Nanobody variants against archaeal NusA

The surface this nanobody covers on the probable transcription termination protein NusA, from Archaea, takes in the N-terminal tail of the sequence shown, the helix that follows it and a neighbouring strand.

Target sequence: MMELNNDDLKALSTFESLTGAQAADVLITEHAVVFLVPREDMGKAIGAKGANITRVRQAFGRQVLVFEDNSDMEQFLRALFAPIPITNINVHEKMNSKTVYVTVEEQNRGAAIGKGGERIKVQRALLQRKFGCDLKLVAH

Starting nanobody: QLQLVESGGGLVQAGGSLRLSCTASGSPLLMGWFRQGPGKEREFVAVIDWSDGKTYYVDSVKGRFTISRDNAKNTLYLQMNSLKSEDTAVYYCAALARIGRLRLYWGKGTRVTVSS

The predicted pose of the binder on its target:
């Protein structure tokens, strides 16, 4: 269960006010504000020709990421990594800990990690928040 | 789902006081107040963590507004003192709750008008 605070409440309010979409979760990092949005609300979140997401980015004055929320772990991970294809997902369970190994092609390793590891940090945090699992990236 | 019913809005002279109430039909994680003044975007005012009572306020209301709760009545309060004309707005009760999924719920709002 994740801890929520006034900044999270404010971010969720602003997102809904500008888009009409109900985010299912928010994660505020040093570099970005990240929203998980149900599939049915993704159209509202982005808006025609990206008008809504553009307005959101202007309002926050920083990077805003929007990912499709999904209770199916594989679909969730594919949405997080898009447009980078996942070639394999392997779940390893040991005692009280669960680790998900996500495999991408070697030429995509850098893109999946992102500048300064920013992308993989977000992906790892979201998997932990939604499914309680650690994330490890594998590249071939 | 979760329902929120606000009350307590009205017309008051600058320097006066009002107390807003909001009754919730469920068990929130956080409850708070937002307001929307004429021609402005809705802005955060104050929030209280429903479990431990920890509070946070926007700077412009610190020392003048007090958010509180009554767990037995499942009711949120906002005591507004030393009201200023810039406090004129529709005040919305908000609740963040997990009923299946995390969701932000809104009341219909209660109008506060501060006259000089």
């Amino acid at each position: 269960m994740m801890e929520l605070n006034n900044d999270d409440l404010k971010a969720l309010s602003t997102f809904e006010s500008l888009t009409g979409a109900q985010a299912a979760d928010v994660l505020i990092t040093e570099h970005a504000v990240v929203f998980l949005v149900p599939r049915e609300d993704m159209g509202k979140a982005i808006g025609a020709k990206g008008a809504n997401i553009t307005r959101v980015r202007q309002a926050f004055g920083r990077q805003v990421l929007v990912f499709e929320d999904n209770s199916d772990m594989e679909q969730f991970l594919r949405a997080l990594f898009a447009p980078i294809p996942i070639t394999n997902i392997n779940v390893h369970e040991k005692m009280n800990s669960k680790t998900v190994y996500v495999t991408v092609e070697e030429q995509n390793r850098g893109a999946a990690i992102g500048k300064g590891g920013e992308r993989i940090k977000v992906q790892r945090a979201l998997l932990q928040r939604k499914f309680g699992c650690d994330l490890k990236l594998v590249a071939h | 789902q979760l329902q929120l019913v606000e009350s307590g809005g009205g017309l008051v002279q600058a320097g006066g006081s009002l107390r807003l109430s909001c009754t919730a039909s469920g068990s929130p994680l956080l409850m708070g107040w937002f307001r929307q003044g004429p021609g402005k975007e809705r802005e955060f005012v104050a929030v209280i963590d429903w479990s431990d009572g920890k509070t946070y306020y926007v700077d412009s209301v610190k020392g003048r507004f007090t958010i509180s709760r009554d767990n037995a009545k499942n009711t949120l309060y906002l005591q507004m003192n030393s009201l200023k004309s810039e406090d004129t707005a529709v005040y919305y009760c908000a609740a963040l709750a997990r009923i299946g999924r995390l969701r932000l719920y809104w009341g219909k709002g209660t109008r506060v008008t501060v006259s000089s």

Numbering runs sequentially along each chain and follows no antibody scheme. All structures and outcomes here come from computation, and none has been measured by experiment.

At the start, binder L30, L96 and L102 gather around target L4. Binder F34, F44, V47, Y56, L104 and W106 line the target helix from N6 to S13, while binder R101 rests on target A24 and P38. Each variant is made from the best design so far and compared with it, and only an improvement is carried forward.

1. Would the L30R variant be expected to bind more weakly than the starting design, or more strongly? Much more weakly, by prediction. Binder L30 lies against target L4 and N5, and with arginine there the nanobody has no reliable placement. A long, charged side chain probably suits this partly nonpolar spot poorly.

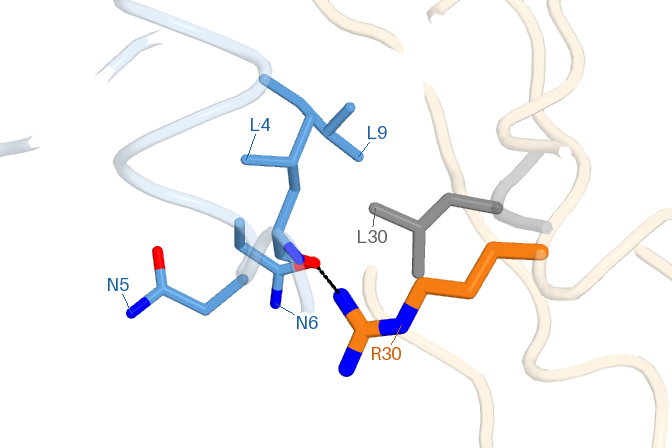
L30R beside target L4, N5, N6 and L9, with the old side chain gray, the new one orange and target residues blue. The close-ups each come from a single predicted structure, whose polar contacts are dashed; only those that persist from model to model count as bonds in the text.

2. Is L96Q with L104K a gain or a loss for binding? A large predicted loss. Binder L96 touches target L4 and L12, and binder L104 touches target L9, L12 and S13. The variant finds no convincing fit, plausibly because polar groups now face target leucines, though the two mutations cannot be judged separately.

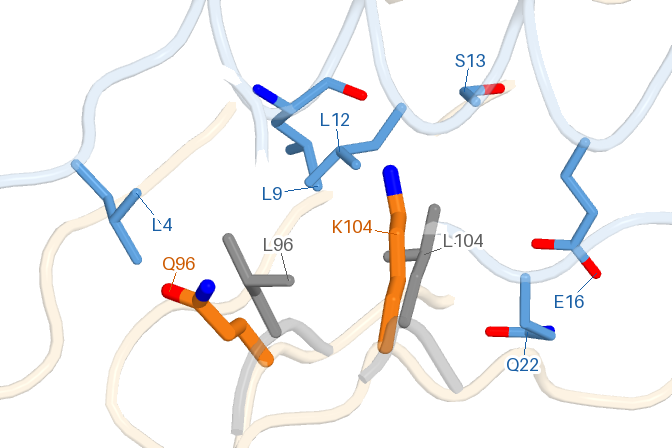
L96Q and L104K, laid onto the earlier design's pose, near target L4, L9, L12 and S13.

3. How does binding shift, if at all, with L30E, L96V and R98Y? It shifts far downward in the model. Binder L30 and L96 both contact target L4, whereas binder R98 only grazes target M2. The new arrangement is uncertain, but adding a charge and shortening a side chain beside target L4 may be the main costs.

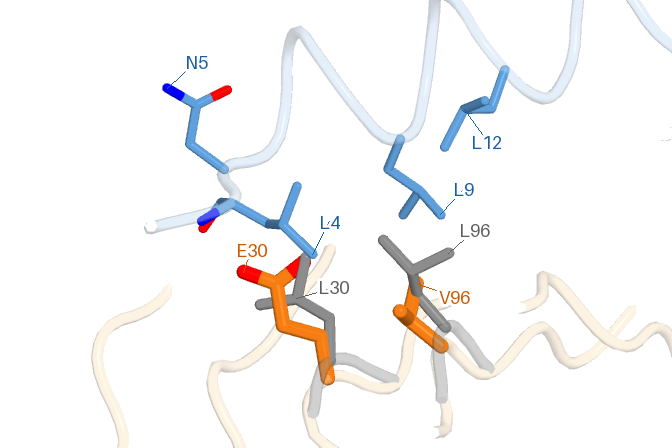
L30E and L96V, superimposed on the earlier pose, with target L4, N5, L9 and L12.

4. Would L29I, Y56Q and L104Q help or hurt the interaction? They are predicted to hurt it badly. Beforehand, binder L29 brushes target L4, binder Y56 leans on target N6, and binder L104 covers the helix. No dependable complex emerges afterward. The glutamines are the likelier cause, since each gives up nonpolar surface while isoleucine keeps it.

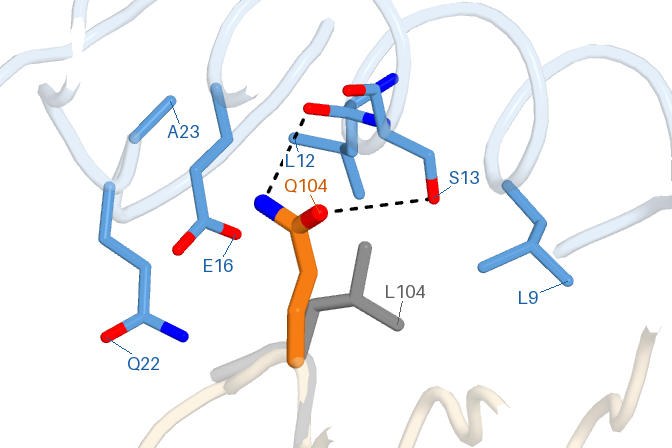
L104Q near target L9, L12, S13 and Q22.

5. Would the R98L variant bind more weakly or more strongly? Probably neither, as the two are computed to be roughly equal. Binder R98 only skims target M2, and leucine makes no lasting contact, so this position seems to contribute little in this design. The starting design stays.

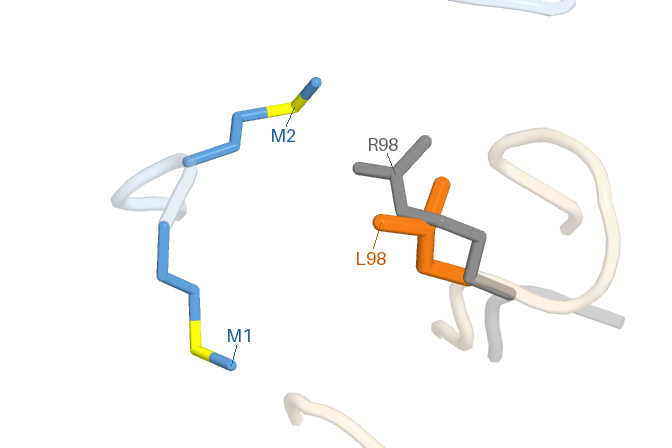
R98L beside target M1 and M2.

6. Do L30Y, S51K and K54S amount to a gain or a loss? A heavy loss of predicted binding. Binder S51 and K54 have no stable target contact to give up, which points toward L30Y, whose ring may crowd target L4 and N5. The variant cannot be placed well enough to confirm this.

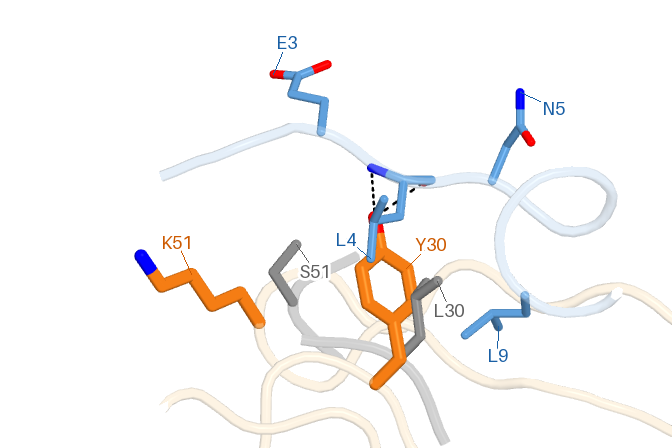
L30Y and S51K with target E3, L4, N5 and L9.

7. Which way does binding move, if at all, with D49K? Upward, according to the prediction. Binder D49 has no regular partner, whereas K49 forms a salt bridge with target E3. Reversing the charge near this acidic residue probably explains the gain. Elsewhere, binder R103 gains a hydrogen bond to target Q22, and binder L104 loses touch with target L9. D49K is carried forward.

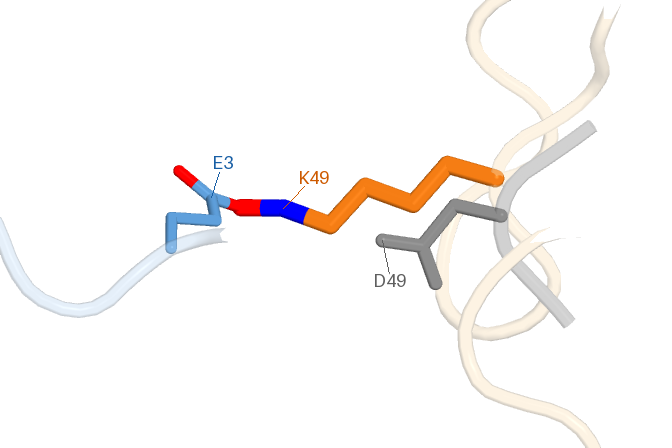
D49K beside target E3.

8. Would Y56K with L104Y help or hurt? The pair is expected to hurt binding severely. Binder Y56 sits on target N6 and binder L104 on target L12 and S13, and the variant has no settled position. Losing a ring at one site or forcing one into the other could each be responsible.

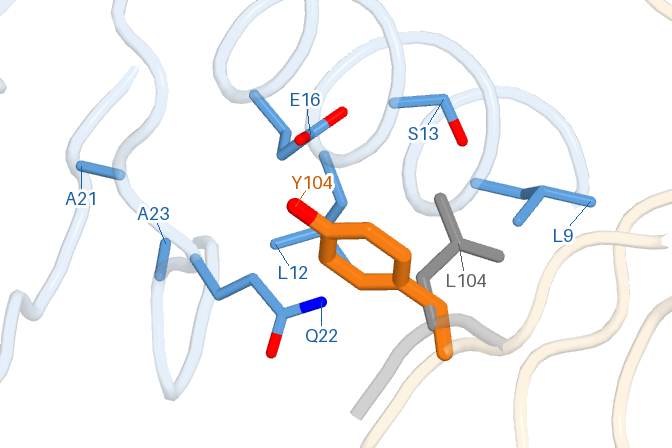
L104Y near target L9, L12, S13 and E16.

9. Would a variant with L30H, L96F and L102I bind more weakly or more strongly than the best design so far? Far more weakly, the model suggests. All three binder leucines touch target L4, and no trustworthy fit remains once they change. Phenylalanine and isoleucine are still hydrophobic, so shape may matter, although the more polar histidine could account for the loss alone.

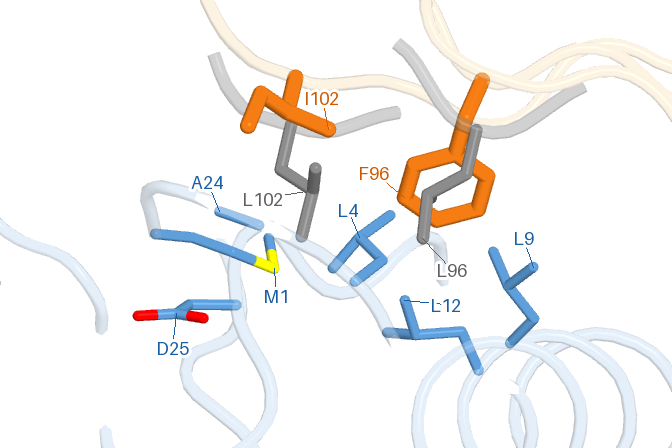
L96F and L102I among target L4, L9, L12 and A24.

10. Is L96Y a gain or a loss for binding? A large computed loss. Leucine at binder position 96 fits against target L4 and L12, while tyrosine leaves the complex poorly defined. This single mutation shows that the position itself is sensitive, presumably because a bulky ring with a hydroxyl fits badly among those leucines.

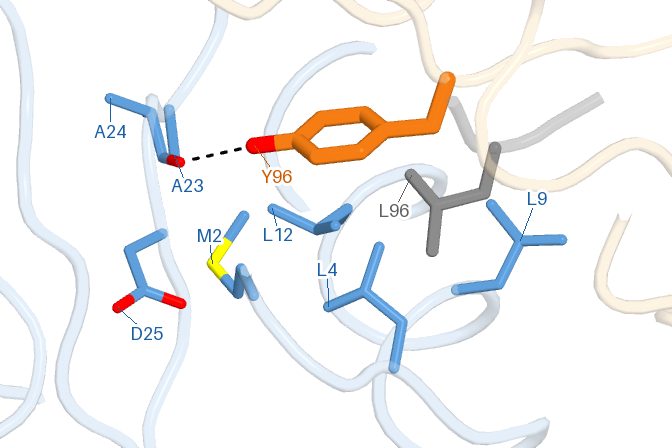
L96Y with target L4, L9, L12 and A24.

11. How does binding respond, if at all, to L29D with K54S? It is predicted to rise. Binder L29 hardly reaches target L4, but D29 rests against it, and binder position 54 has no consistent contact either way. Binder L96 adds target L9, and binder R98 gains a salt bridge with target D25 while also nearing the like-charged target R129. Aspartate is an unlikely partner for leucine, so the benefit may come from the loops settling differently. Neither mutation can claim it alone, and both are kept.

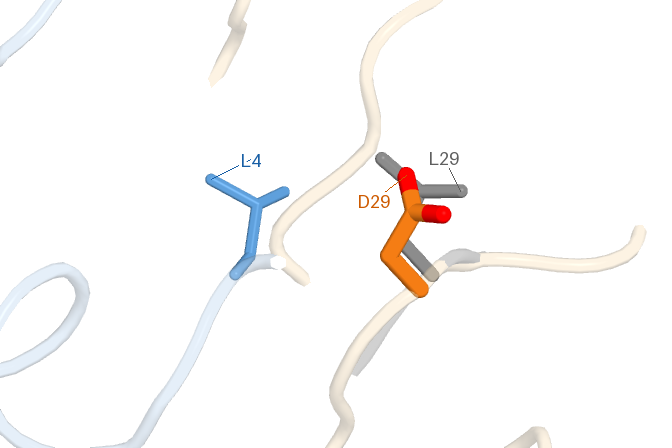
L29D beside target L4.

12. Would R101M with L102N help or hurt the interaction? It would hurt greatly, by prediction. Binder R101 lies on target A24. Binder L102 now contacts target L4, L12 and D25, and its backbone hydrogen-bonds to that of target A24. The variant has no clear docking position, perhaps because small, polar asparagine cannot replace this leucine, though R101M may contribute.

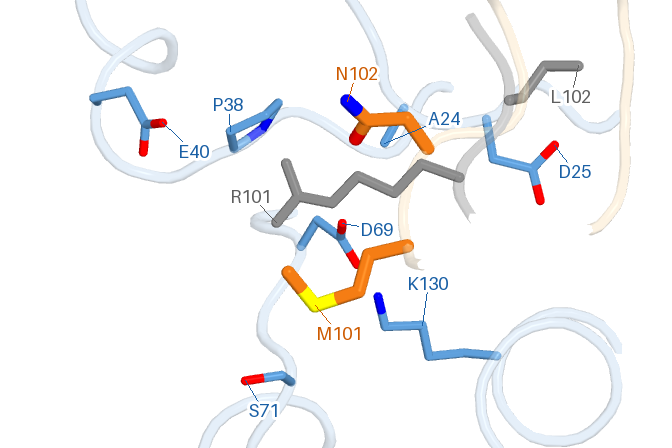
R101M and L102N near target A24, D25 and P38.

13. Would D29L with L96Q make binding weaker or stronger? Much weaker, as modelled. Binder D29 touches target L4, binder L96 reaches target L4, D8, L9 and L12, and the variant's contacts cannot be assigned. Earlier designs dock with leucine at 29, so suspicion falls mainly on the polar glutamine, which variant 2 also carries.

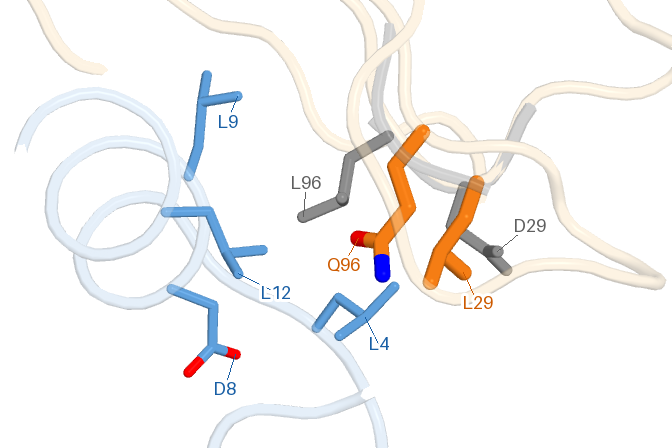
D29L and L96Q, overlaid on the earlier pose, with target L4, D8, L9 and L12.

14. Does L30V bring a gain or a loss? A loss in predicted binding. Valine keeps the contacts with target L4 and N5 and adds target L9, but other parts of the interface shift. Binder Y56 moves from target N6 to K10, and binder K49 gains a backbone hydrogen bond to target N6. At target A24, binder R101 loses contact, and binder L102 gains packing but loses its backbone hydrogen bond. The shorter side chain may draw the nanobody into a less favorable position.

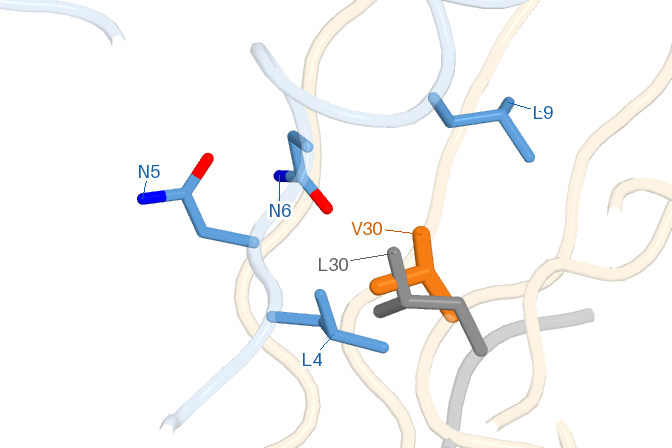
L30V beside target L4, N5, N6 and L9.

15. How does binding shift, if at all, with K49R, D52S and A97V? The computed shift is upward. Binder R49 keeps lysine's packing and salt bridge with target E3 and adds a hydrogen bond to the backbone of target L4. D52S removes a negative charge near that same glutamate. Binder position 97 has no persistent contact before or after, and binder L102 gains packing against target A24. The extra bond and reduced repulsion are both plausible causes, and all three mutations are carried forward.

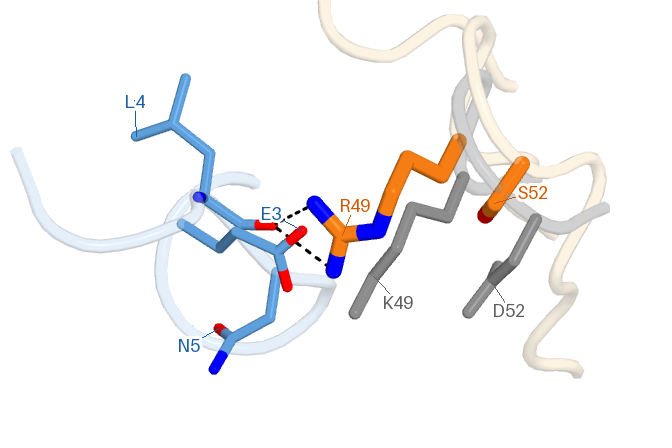
K49R and D52S with target E3, L4 and N5.

16. Would R101Y with L102M help or hurt? They are predicted to hurt binding a great deal. Binder Y101 still lies on target A24. Binder M102 keeps the backbone bond and the contacts with target L4 and L12, but trades packing on target A24 and D25 for D8 and V26. Binder R98 also loses its salt bridge with target D25. These changes may weaken the hold on the strand, though they do not fully explain so large a drop.

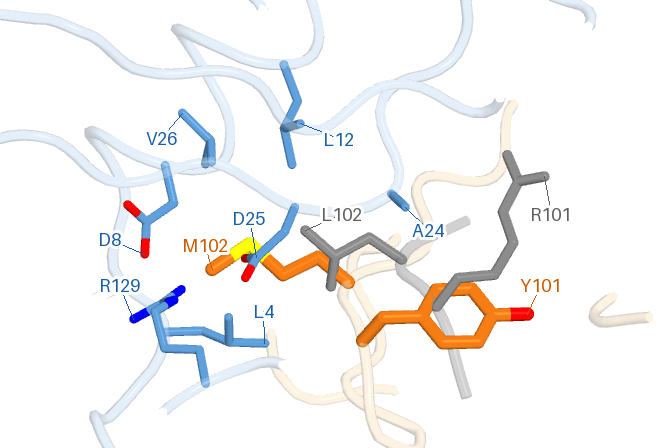
R101Y and L102M among target L4, D8, L12, A24, D25 and V26.

17. Would R49G with L96V bind more weakly or more strongly than the best design so far? More weakly, in the prediction. Glycine gives up the salt bridge with target E3 and the hydrogen bond to target L4, while valine keeps target L4 and L12 but misses L9. Binder D29 leaves target L4, and binder L30 trades target N5 for L9. Binder S52 gains a hydrogen bond to target E3, apparently too little to compensate. Neither mutation is kept.

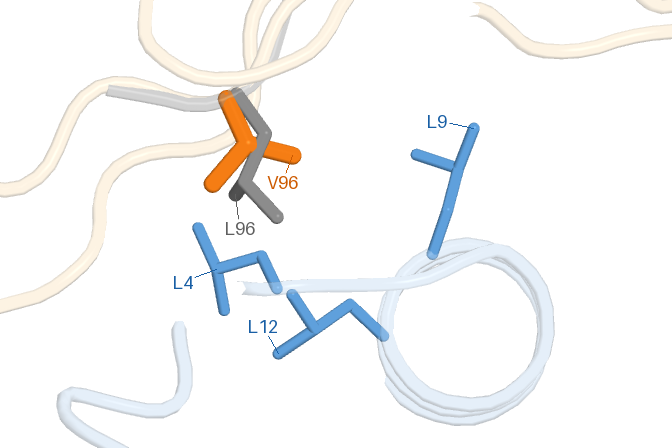
L96V with target L4, L9 and L12.

The best design overall is variant 15, which carries L29D, D49R, D52S, K54S and A97V relative to the start and is predicted to bind far better.

Final sequence: QLQLVESGGGLVQAGGSLRLSCTASGSPDLMGWFRQGPGKEREFVAVIRWSSGSTYYVDSVKGRFTISRDNAKNTLYLQMNSLKSEDTAVYYCAALVRIGRLRLYWGKGTRVTVSS

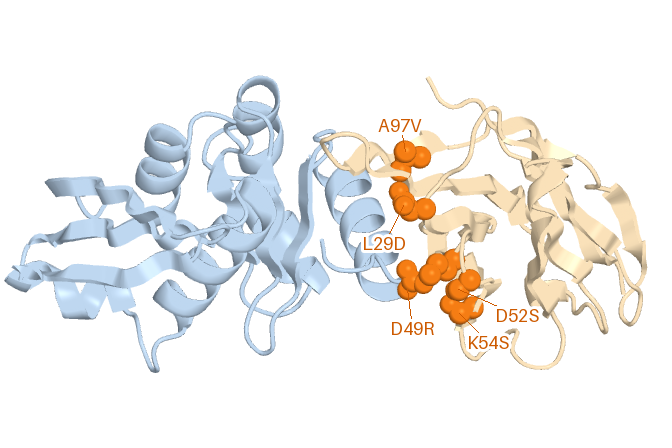
The final complex, with the target pale blue, the binder pale orange and side chains that differ from the start as orange spheres.

Against this target, the predictions favor a core of binder leucines at 30, 96, 102 and 104, covering target L4, L9 and L12. Single mutations support this at 30 and 96, while the evidence at 102 and 104 comes from combinations. Binder F34, F44, V47, Y56 and W106 supply aromatic and nonpolar contacts along the helix, though only Y56 is varied, and never alone.

Around that core, the predictions favor lysine or arginine at binder 49 to pair with target E3, and possibly a neutral residue at 52. Along the strand, the best design pairs binder R98 with target D25 and holds target A24 through binder R101 and the backbone of binder L102. The changes to avoid are charged, polar or aromatic replacements for the core leucines, and even valine at binder 30 lowers predicted binding.